Side-chain changes in a nanobody modelled against an archaeal iclR-type domain

The target is an HTH iclR-type domain-containing protein from Archaea.

Target sequence: MQKKWGTFCEIFGATPRNRALEFFLEMRGLDYTIGDIAKETGMNRATTYNTMEELIREEFIKPTRKVSGGQLYTLNLEKKEVKKLVEVFNKVLNKIVKNYK

Starting nanobody (both chains are numbered sequentially): EVQLVESGGGLVQAGGFLRLSCELRGSTFIFRLTAWFRQAPGKEREFVAGMISFGFPLEFVKGRFTISRDNAKSTVYLQMSSLKPEDTAIYFCARALRVSLGLGEENFDYWGRGTQVTVSS

The predicted pose of the binder on its target:
């Protein structure tokens, strides 16, 4: 069986940036540590750290709270570019069902 | 070890209703999609409905089946109403680590054993 990417990565490419964005789009409204993100995206820690630093600097991702396991991060739904990504992602999801069979 | 446990199947008369449950046990994986599939005798498995973990439903069977969840119980439900004899099938719970562009069974990573639903006329 071929390795499958998620919807976002299938459309836009499976770069480290897009793997992280896809995770947060699929898990929006929840927060995660950098360690969680590395695990769930399949990226090594160095790549994950660099990717997250870029996304945080661009305000696509924001810090939420600290727990004993470290700082948590979430998708910044207040940024207009993120809102547009969510809209596109939701339309893709609806189309997947409409196109089934 | 990952275990998907279906329940709620059975024999019901046409026009009736059932609620199927799928409980996730023994996993630390973050599953991004949970789905119900069904397989009638002599047919391939087909997608019925799914729930993306942020709360977004994907419903294929128009108007009669509704998907919902209870995250505290790690459980996803399929509410089946206005049941017809053609809904007779084994209903399988499946979970996926990623939300793929396709809804075919090959896009799901873990499967339950299934629960029989039989709708008599």
């Amino acid at each position: 069986m071929q390795k499958k990417w998620g919807t976002f990565c299938e459309i836009f490419g499976a770069t480290p940036r897009n793997r992280a964005l896809e995770f947060f789009l699929e898990m929006r409204g929840l927060d995660y540590t950098i360690g969680d993100i590395a695990k769930e995206t399949g990226m090594n820690r160095a790549t994950t750290y660099n990717t997250m630093e870029e996304l945080i600097r661009e305000e696509f991702i924001k810090p939420t709270r600290k727990v004993s396991g470290g700082q948590l991060y979430t998708l910044n739904l207040e940024k207009k570019e993120v809102k547009k990504l969510v809209e596109v992602f939701n339309k893709v999801l609806n189309k997947i069902v409409k196109n089934y069979k | 070890e990952v275990q998907l446990v279906e329940s709620g199947g059975g024999l019901v008369q046409a026009g009736g209703f059932l609620r199927l449950s799928c409980e996730l046990r023994g996993s630390t994986f973050i599953f991004r999609l949970t789905a119900w599939f069904r397989q009638a005798p002599g047919k391939e498995r087909e997608f019925v409905a799914g729930m993306i973990s942020f709360g977004f439903p994907l419903e294929f069977v128009k108007g009669r089946f509704t998907i919902s969840r209870d995250n505290a119980k790690s459980t996803v439900y399929l509410q089946m109403s206005s049941l017809k004899p053609e809904d007779t099938a084994i209903y399988f719970c499946a979970r996926a680590l990623r939300v793929s562009l396709g809804l075919g069974e090959e896009n799901f990573d873990y499967w339950g054993r299934g629960t029989q639903v039989t709708v008599s006329s």

All structures and binding effects described here are computed, and none has been measured.

The first trial makes the changes Arg32Tyr/Phe54Lys/Leu103Phe in the binder. Arg32, in CDR1, forms a salt bridge with target Glu26 and a hydrogen bond to the Glu40 backbone. Phe54, in CDR2, rests against target Glu26, Arg28, Phe89 and Leu93, and Leu103, in CDR3, against Ile96, Val97 and Tyr100. The combination is predicted to destabilize the complex greatly, so the starting nanobody remains the parent sequence. No reliable binding mode emerges. Losing the salt bridge and placing a lysine near target Arg28 could both be costly, but the changes cannot be separated.

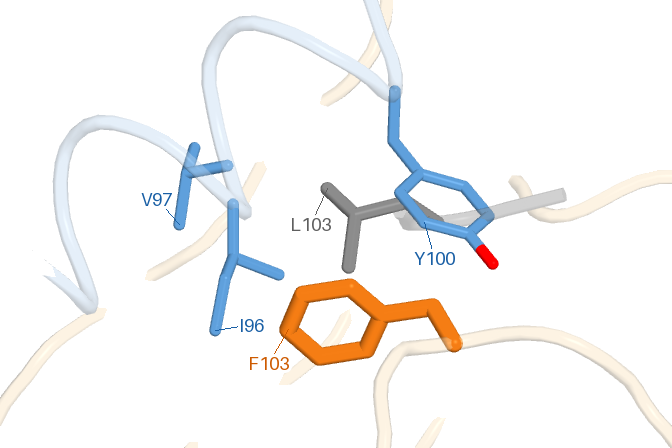
Leu103Phe beside target Ile96, Val97 and Tyr100, with the old side chain gray, the new one orange and target residues blue. The close-ups each come from a single predicted structure, whose polar contacts are dashed; a bond that most other predictions lack is treated as absent in the text.

The second trial, Arg98Tyr, replaces a CDR3 arginine that lies against target Trp5 and near the like charge of Lys3. Affinity is expected to stay about the same, and the parent sequence is kept. The tyrosine contacts target Lys3, Lys4 and Trp5 and hydrogen-bonds to the Lys4 backbone, while binder Ser53 loses its bond to the target Glu26 backbone. Gains and losses may cancel.

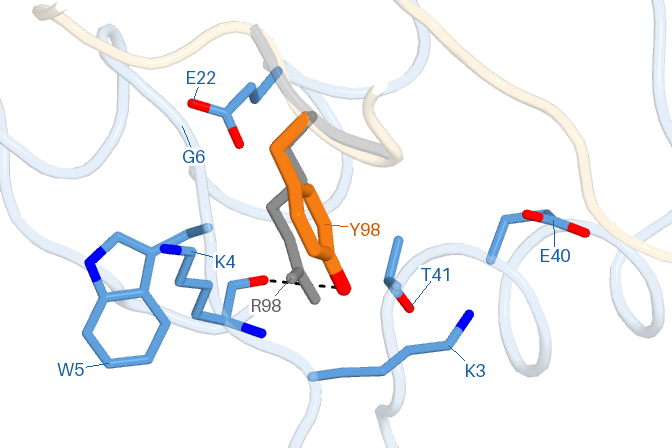
Arg98Tyr with target Lys3, Lys4, Trp5 and Glu40.

In the third trial, Val99Ala shortens a CDR3 residue whose side chain touches target Glu26 and whose backbone hydrogen-bonds to Thr7 and Glu26. A large destabilization of the complex is predicted, and the change is dropped. The nanobody cannot be placed with confidence. Alanine could make the same backbone bonds, so the valine side chain probably helps seat the loop in this sequence.

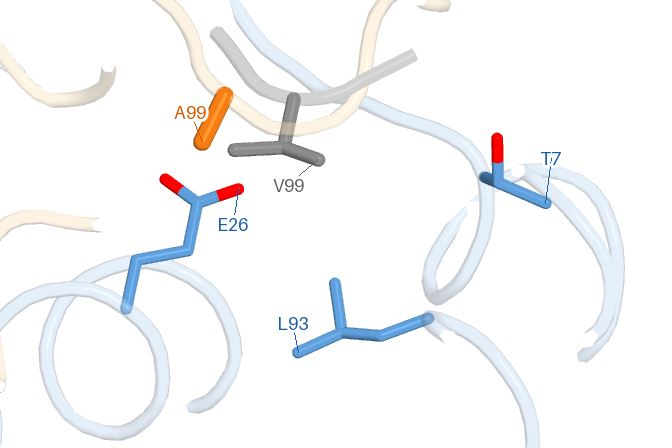
Val99Ala with target Thr7, Glu26 and Leu93.

The fourth trial combines Phe56Ser/Ser100Tyr/Gly104Leu. Phe56, in CDR2, covers target Asn90, Leu93 and Asn94, whereas binder Ser100 and Gly104, in CDR3, only graze the target. The set is expected to reduce affinity and is not retained. Ser56 bonds to the backbone of target Arg28, the new tyrosine reaches Lys3, and Leu104 remains peripheral. Removing the aromatic ring from the target helix is a plausible cause, though it is not tested alone.

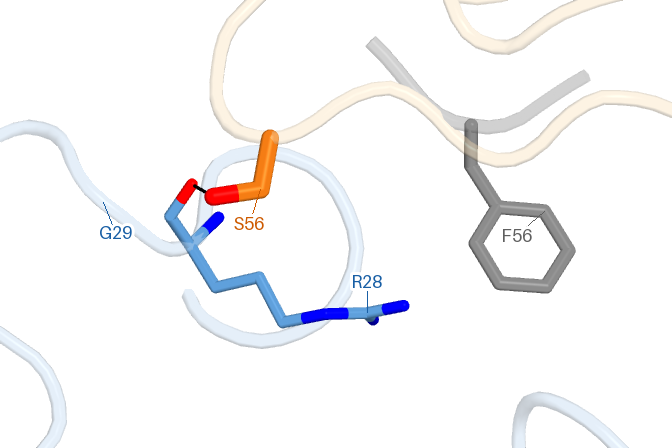
Phe56Ser with target Arg28 and Gly29, the old binder overlaid on the new pose.

The fifth trial, Phe54Asn, exchanges the ring between target Glu26, Arg28, Phe89 and Leu93 for a small amide. This change is predicted to stabilize the complex and enters the parent sequence. Asn54 gives up target Phe89 and Leu93 but hydrogen-bonds to the backbone of Leu25 and Glu26 and stays against Arg28. Backbone groups near the end of a helix often lack partners, which may explain why a polar residue suits this site.

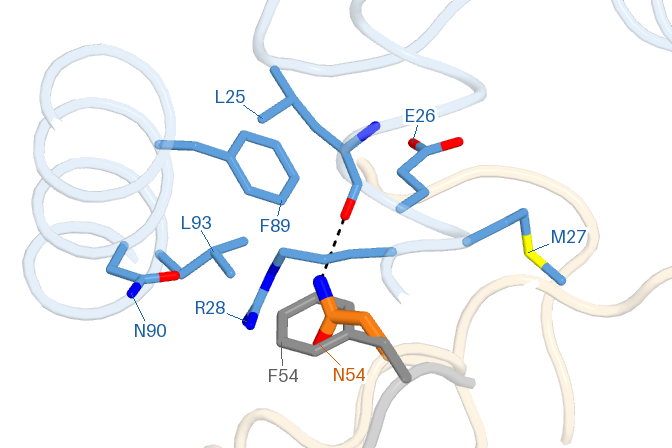
Phe54Asn with target Leu25, Glu26, Arg28, Phe89 and Leu93.

Phe56Trp, in the sixth trial, enlarges the ring lying on target Asn90, Leu93 and Asn94. Affinity is expected to be reduced, so the phenylalanine stays. Tryptophan keeps target Asn90 and Leu93 but loses Asn94, suggesting that the larger ring fits this helical surface less well.

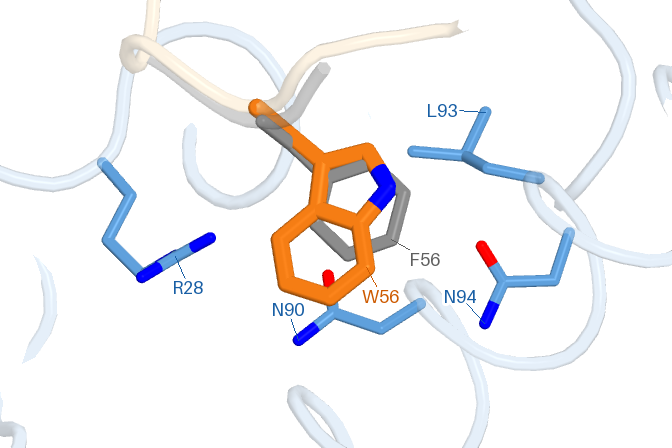
Phe56Trp with target Asn90, Leu93 and Asn94.

The seventh trial introduces Ile30Asn/Leu33Phe/Arg98Tyr. In CDR1, Ile30 touches target Met27, Tyr32 and Glu40, and Leu33 has no persistent contact. Binder Arg98 lies on target Trp5 and now bonds to the Glu40 backbone. Together the changes are predicted to destabilize the complex, and they are set aside. Asn30 hydrogen-bonds to target Glu40 but leaves Tyr32, Phe33 makes no lasting contact, and Tyr98 settles on target Lys3, Lys4 and Trp5. Binder Arg32 also loses a salt bridge to target Glu40, so a weaker hold on that glutamate may contribute.

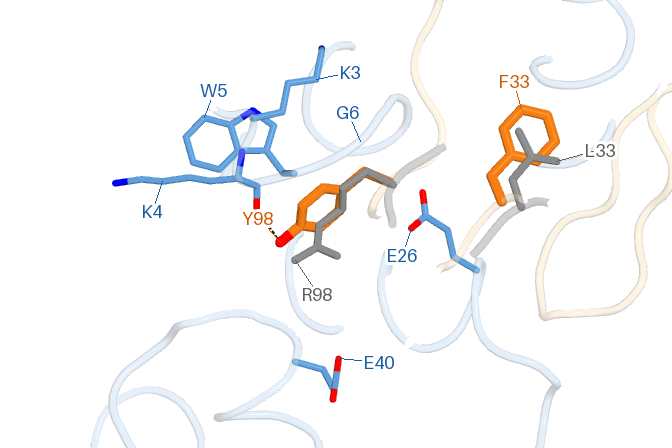
Arg98Tyr and Leu33Phe with target Lys3, Lys4, Trp5, Glu26 and Glu40.

The eighth trial tests Leu58Trp/Leu97Ile/Asp109Val. Leu58, in CDR2, sits on target Leu93 and Val97, while binder Leu97 and Asp109, in CDR3, brush target Gln2. A large reduction in affinity is expected, leaving the parent sequence unchanged. Trp58 keeps the leucine's partners and hydrogen-bonds to target Asn94, and the other new residues make little or no contact. However, the nanobody shifts, and its Ile30 leaves target Met27, Tyr32 and Glu40. The bulky indole may force this movement, although the CDR3 changes could share responsibility.

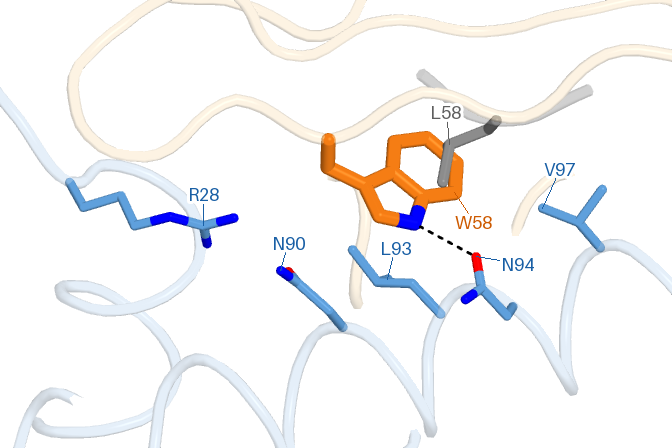
Leu58Trp with target Leu93, Asn94 and Val97, the old binder overlaid on the new pose.

In the ninth trial the changes are Glu59Gln/Arg98Gly/Leu103Thr. Glu59, in CDR2, scarcely reaches target Val97. Binder Arg98 engages target Trp5 and Glu40, and Leu103 fills the patch formed by target Ile96, Val97 and Tyr100. The complex is predicted to be strongly destabilized, and nothing is carried forward. No dependable pose is found, perhaps because CDR3 loses packing at both position 98 and position 103.

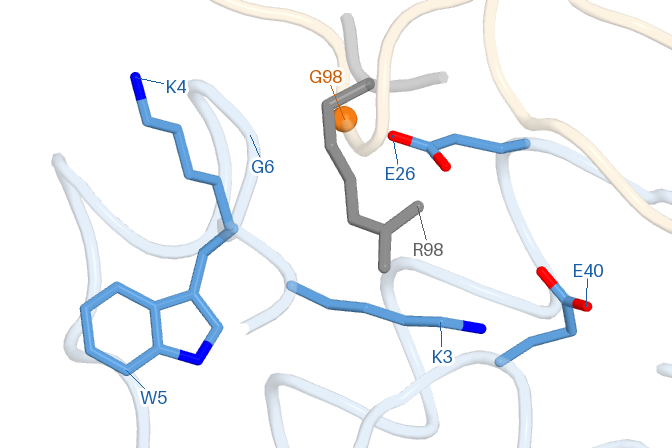
Arg98Gly with target Lys3, Trp5, Glu26 and Glu40.

The tenth trial brings together Ile52Leu/Val99Thr/Leu101Met. Ile52, in CDR2, touches target Glu26 and Leu93. In CDR3, Val99 touches target Glu26 and pairs with the Thr7 backbone, and Leu101 lies on Thr7, Glu10 and Ile11. This set is expected to enhance affinity, and the variant becomes the parent sequence. Leu52 contacts target Phe89 and Leu93, and Met101 extends to Ile96 while keeping the leucine's partners. Thr99 preserves the branched shape of valine and hydrogen-bonds to target Glu26 and the Thr7 backbone. Fuller nonpolar packing and the added hydroxyl could each help.

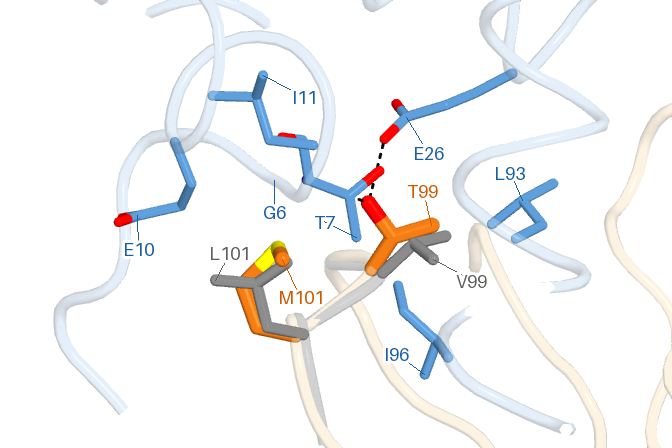
Val99Thr and Leu101Met with target Thr7, Glu10, Ile11, Glu26 and Ile96.

The eleventh trial, Leu103Asn, substitutes an amide for the leucine on target Ile96, Val97 and Tyr100. It is predicted to destabilize the complex severely and is discarded. Asn103 makes no lasting contact. In the binder framework, Glu46 loses its salt bridge to target Lys101, and Phe47 its backbone bond to target Tyr100. Since the two side chains are similar in size, the patch appears to need a nonpolar partner, which may also steady the neighbouring framework contacts.

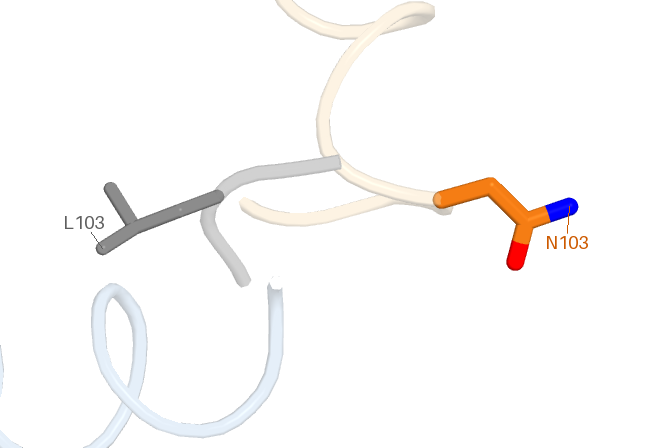
Leu103Asn, with the old binder overlaid on the new pose and no target residue near enough to draw.

The twelfth trial alters CDR3 with Gly102Ile/Gly104Asn/Asp109Leu, at residues that only skim target Ile96, Tyr100 and Met1, respectively. Affinity is expected to be greatly reduced, so the parent sequence stands. Only Leu109 finds a steady partner, target Gln2, and binder Arg98, Thr99 and Ser100 all let go of target Lys3. The new side chains' contacts hardly explain so large an effect. The glycines may permit a loop shape that other residues resist.

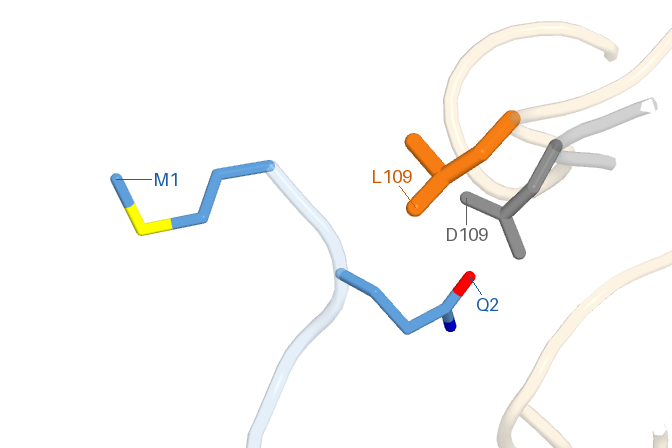
Asp109Leu with target Met1 and Gln2.

The thirteenth trial returns to Arg98Tyr alone, with the arginine now touching target Lys3 and Trp5 and bonding to the Glu40 backbone. Here the change is predicted to destabilize the complex, and arginine is retained. Tyrosine contacts target Lys4 and Trp5 but lacks the Glu40 bond, and binder Thr99 and Ser100 lose their bonds to target Lys3. A change that was neutral in the starting nanobody probably costs more here because the loop has more to lose.

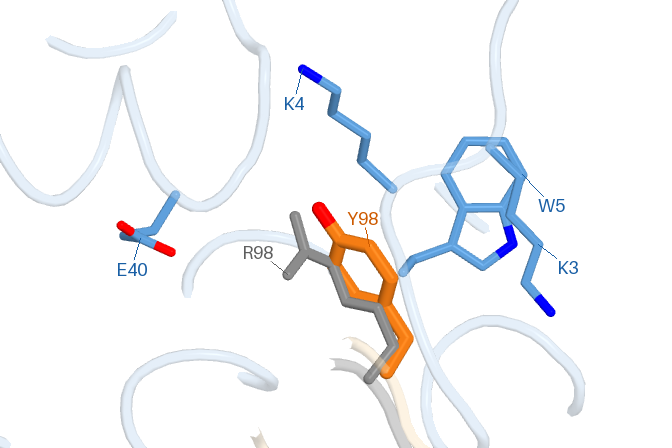
Arg98Tyr with target Lys3, Lys4, Trp5 and Glu40.

Leu52Met/Phe56Val/Leu103Val make up the fourteenth trial. Binder Leu52 contacts target Phe89 and Leu93, Phe56 covers Asn90, Leu93 and Asn94, and Leu103 meets Ile96, Val97 and Tyr100. The expected result is a steep reduction in affinity, and the set is rejected. Met52 keeps its predecessor's partners and adds target Glu26, but Val56 hardly reaches the target, and Val103 holds only target Tyr100. The valines are probably too short to cover the helix.

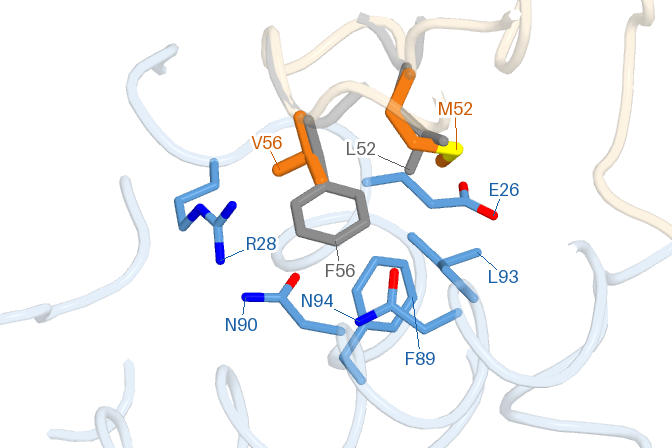
Leu52Met and Phe56Val with target Glu26, Phe89, Asn90, Leu93 and Asn94.

The fifteenth trial applies Asn54Asp/Thr99Ala/Ser100Ile. Binder Asn54 bonds to the backbone of target Leu25 and Glu26 and touches Met27 and Arg28. Thr99 bonds to target Lys3, Thr7 and Glu26, and Ser100 to Lys3. The combination is predicted to stabilize the complex and is adopted as the parent sequence. Asp54 forms a salt bridge with target Arg28, and Ala99 moves onto Trp5. Ile100 takes up the backbone bonds to target Thr7 and Glu26 once made by Val99, and lies against Glu26 and Leu93. The loop seems to slip by one residue, which would explain why alanine at position 99 is now tolerated. The gain cannot be assigned to any single change.

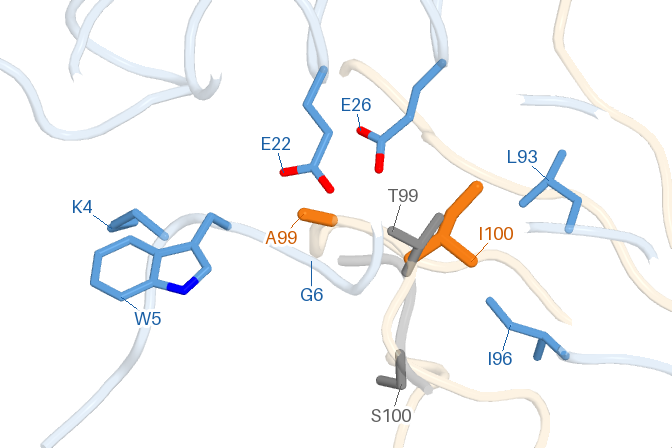
Thr99Ala and Ser100Ile with target Trp5, Glu26 and Leu93.

In the sixteenth trial, Arg32Phe replaces an arginine that forms salt bridges with target Glu26 and Glu40, bonds to the Glu40 backbone and touches Phe23 and Met27. The change is expected to reduce affinity sharply and is not kept. The ring lies against target Glu26, Phe89 and Leu93, and binder Ile30 loses target Phe23 and Glu40. Nonpolar packing apparently cannot replace a positive charge between these glutamates.

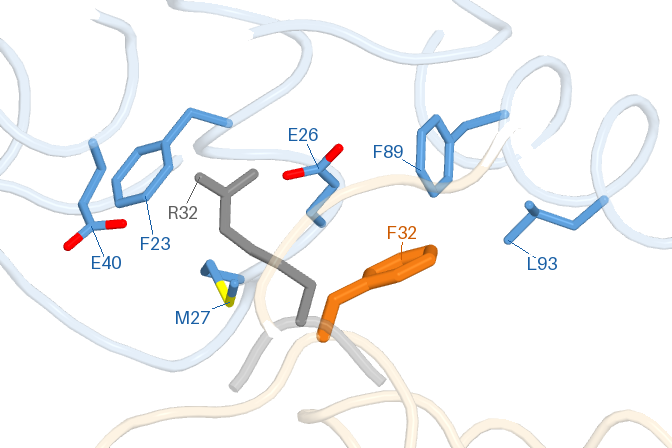
Arg32Phe with target Phe23, Glu26, Met27, Glu40, Phe89 and Leu93.

The best design is the variant from the fifteenth trial, carrying Ile52Leu/Phe54Asp/Val99Ala/Ser100Ile/Leu101Met relative to the start. Its interface is modelled with confidence, and it is predicted to form a far more stable complex than the starting nanobody.

Final sequence: EVQLVESGGGLVQAGGFLRLSCELRGSTFIFRLTAWFRQAPGKEREFVAGMLSDGFPLEFVKGRFTISRDNAKSTVYLQMSSLKPEDTAIYFCARALRAIMGLGEENFDYWGRGTQVTVSS

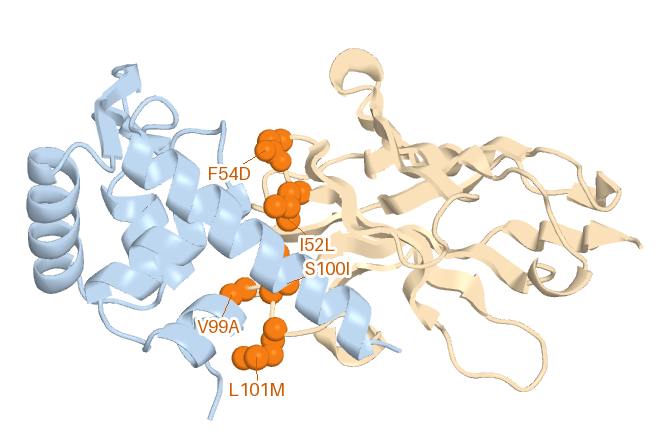
The final complex, with the target pale blue, the binder pale orange and the side chains that differ from the start as orange spheres.

For this target, the predictions favor a binder that covers a nonpolar helical face and matches the charges beside it. Target Leu93, Ile96, Val97 and Tyr100 are met by leucines at binder positions 52, 58 and 103 and phenylalanine at 56, with framework Phe47 and Phe60 also against Tyr100. Target Glu26 and Glu40 call for arginine at binder position 32, supported by Ile30 on the adjacent target Met27. Near target Arg28, a small polar or acidic residue is preferred at binder position 54. CDR3 fares best with arginine at 98, methionine at 101, and a branched residue at 99 or 100 that holds the loop against target Thr7 and Glu26.

The predictions argue most directly against a polar residue at binder position 103, phenylalanine at 32, tryptophan at 56, and alanine at 99 without a branched neighbour to take its place. On the weaker evidence of combined changes, they also disfavor short side chains at 56 and 103, tryptophan at 58, and replacement of the glycines at 102 and 104.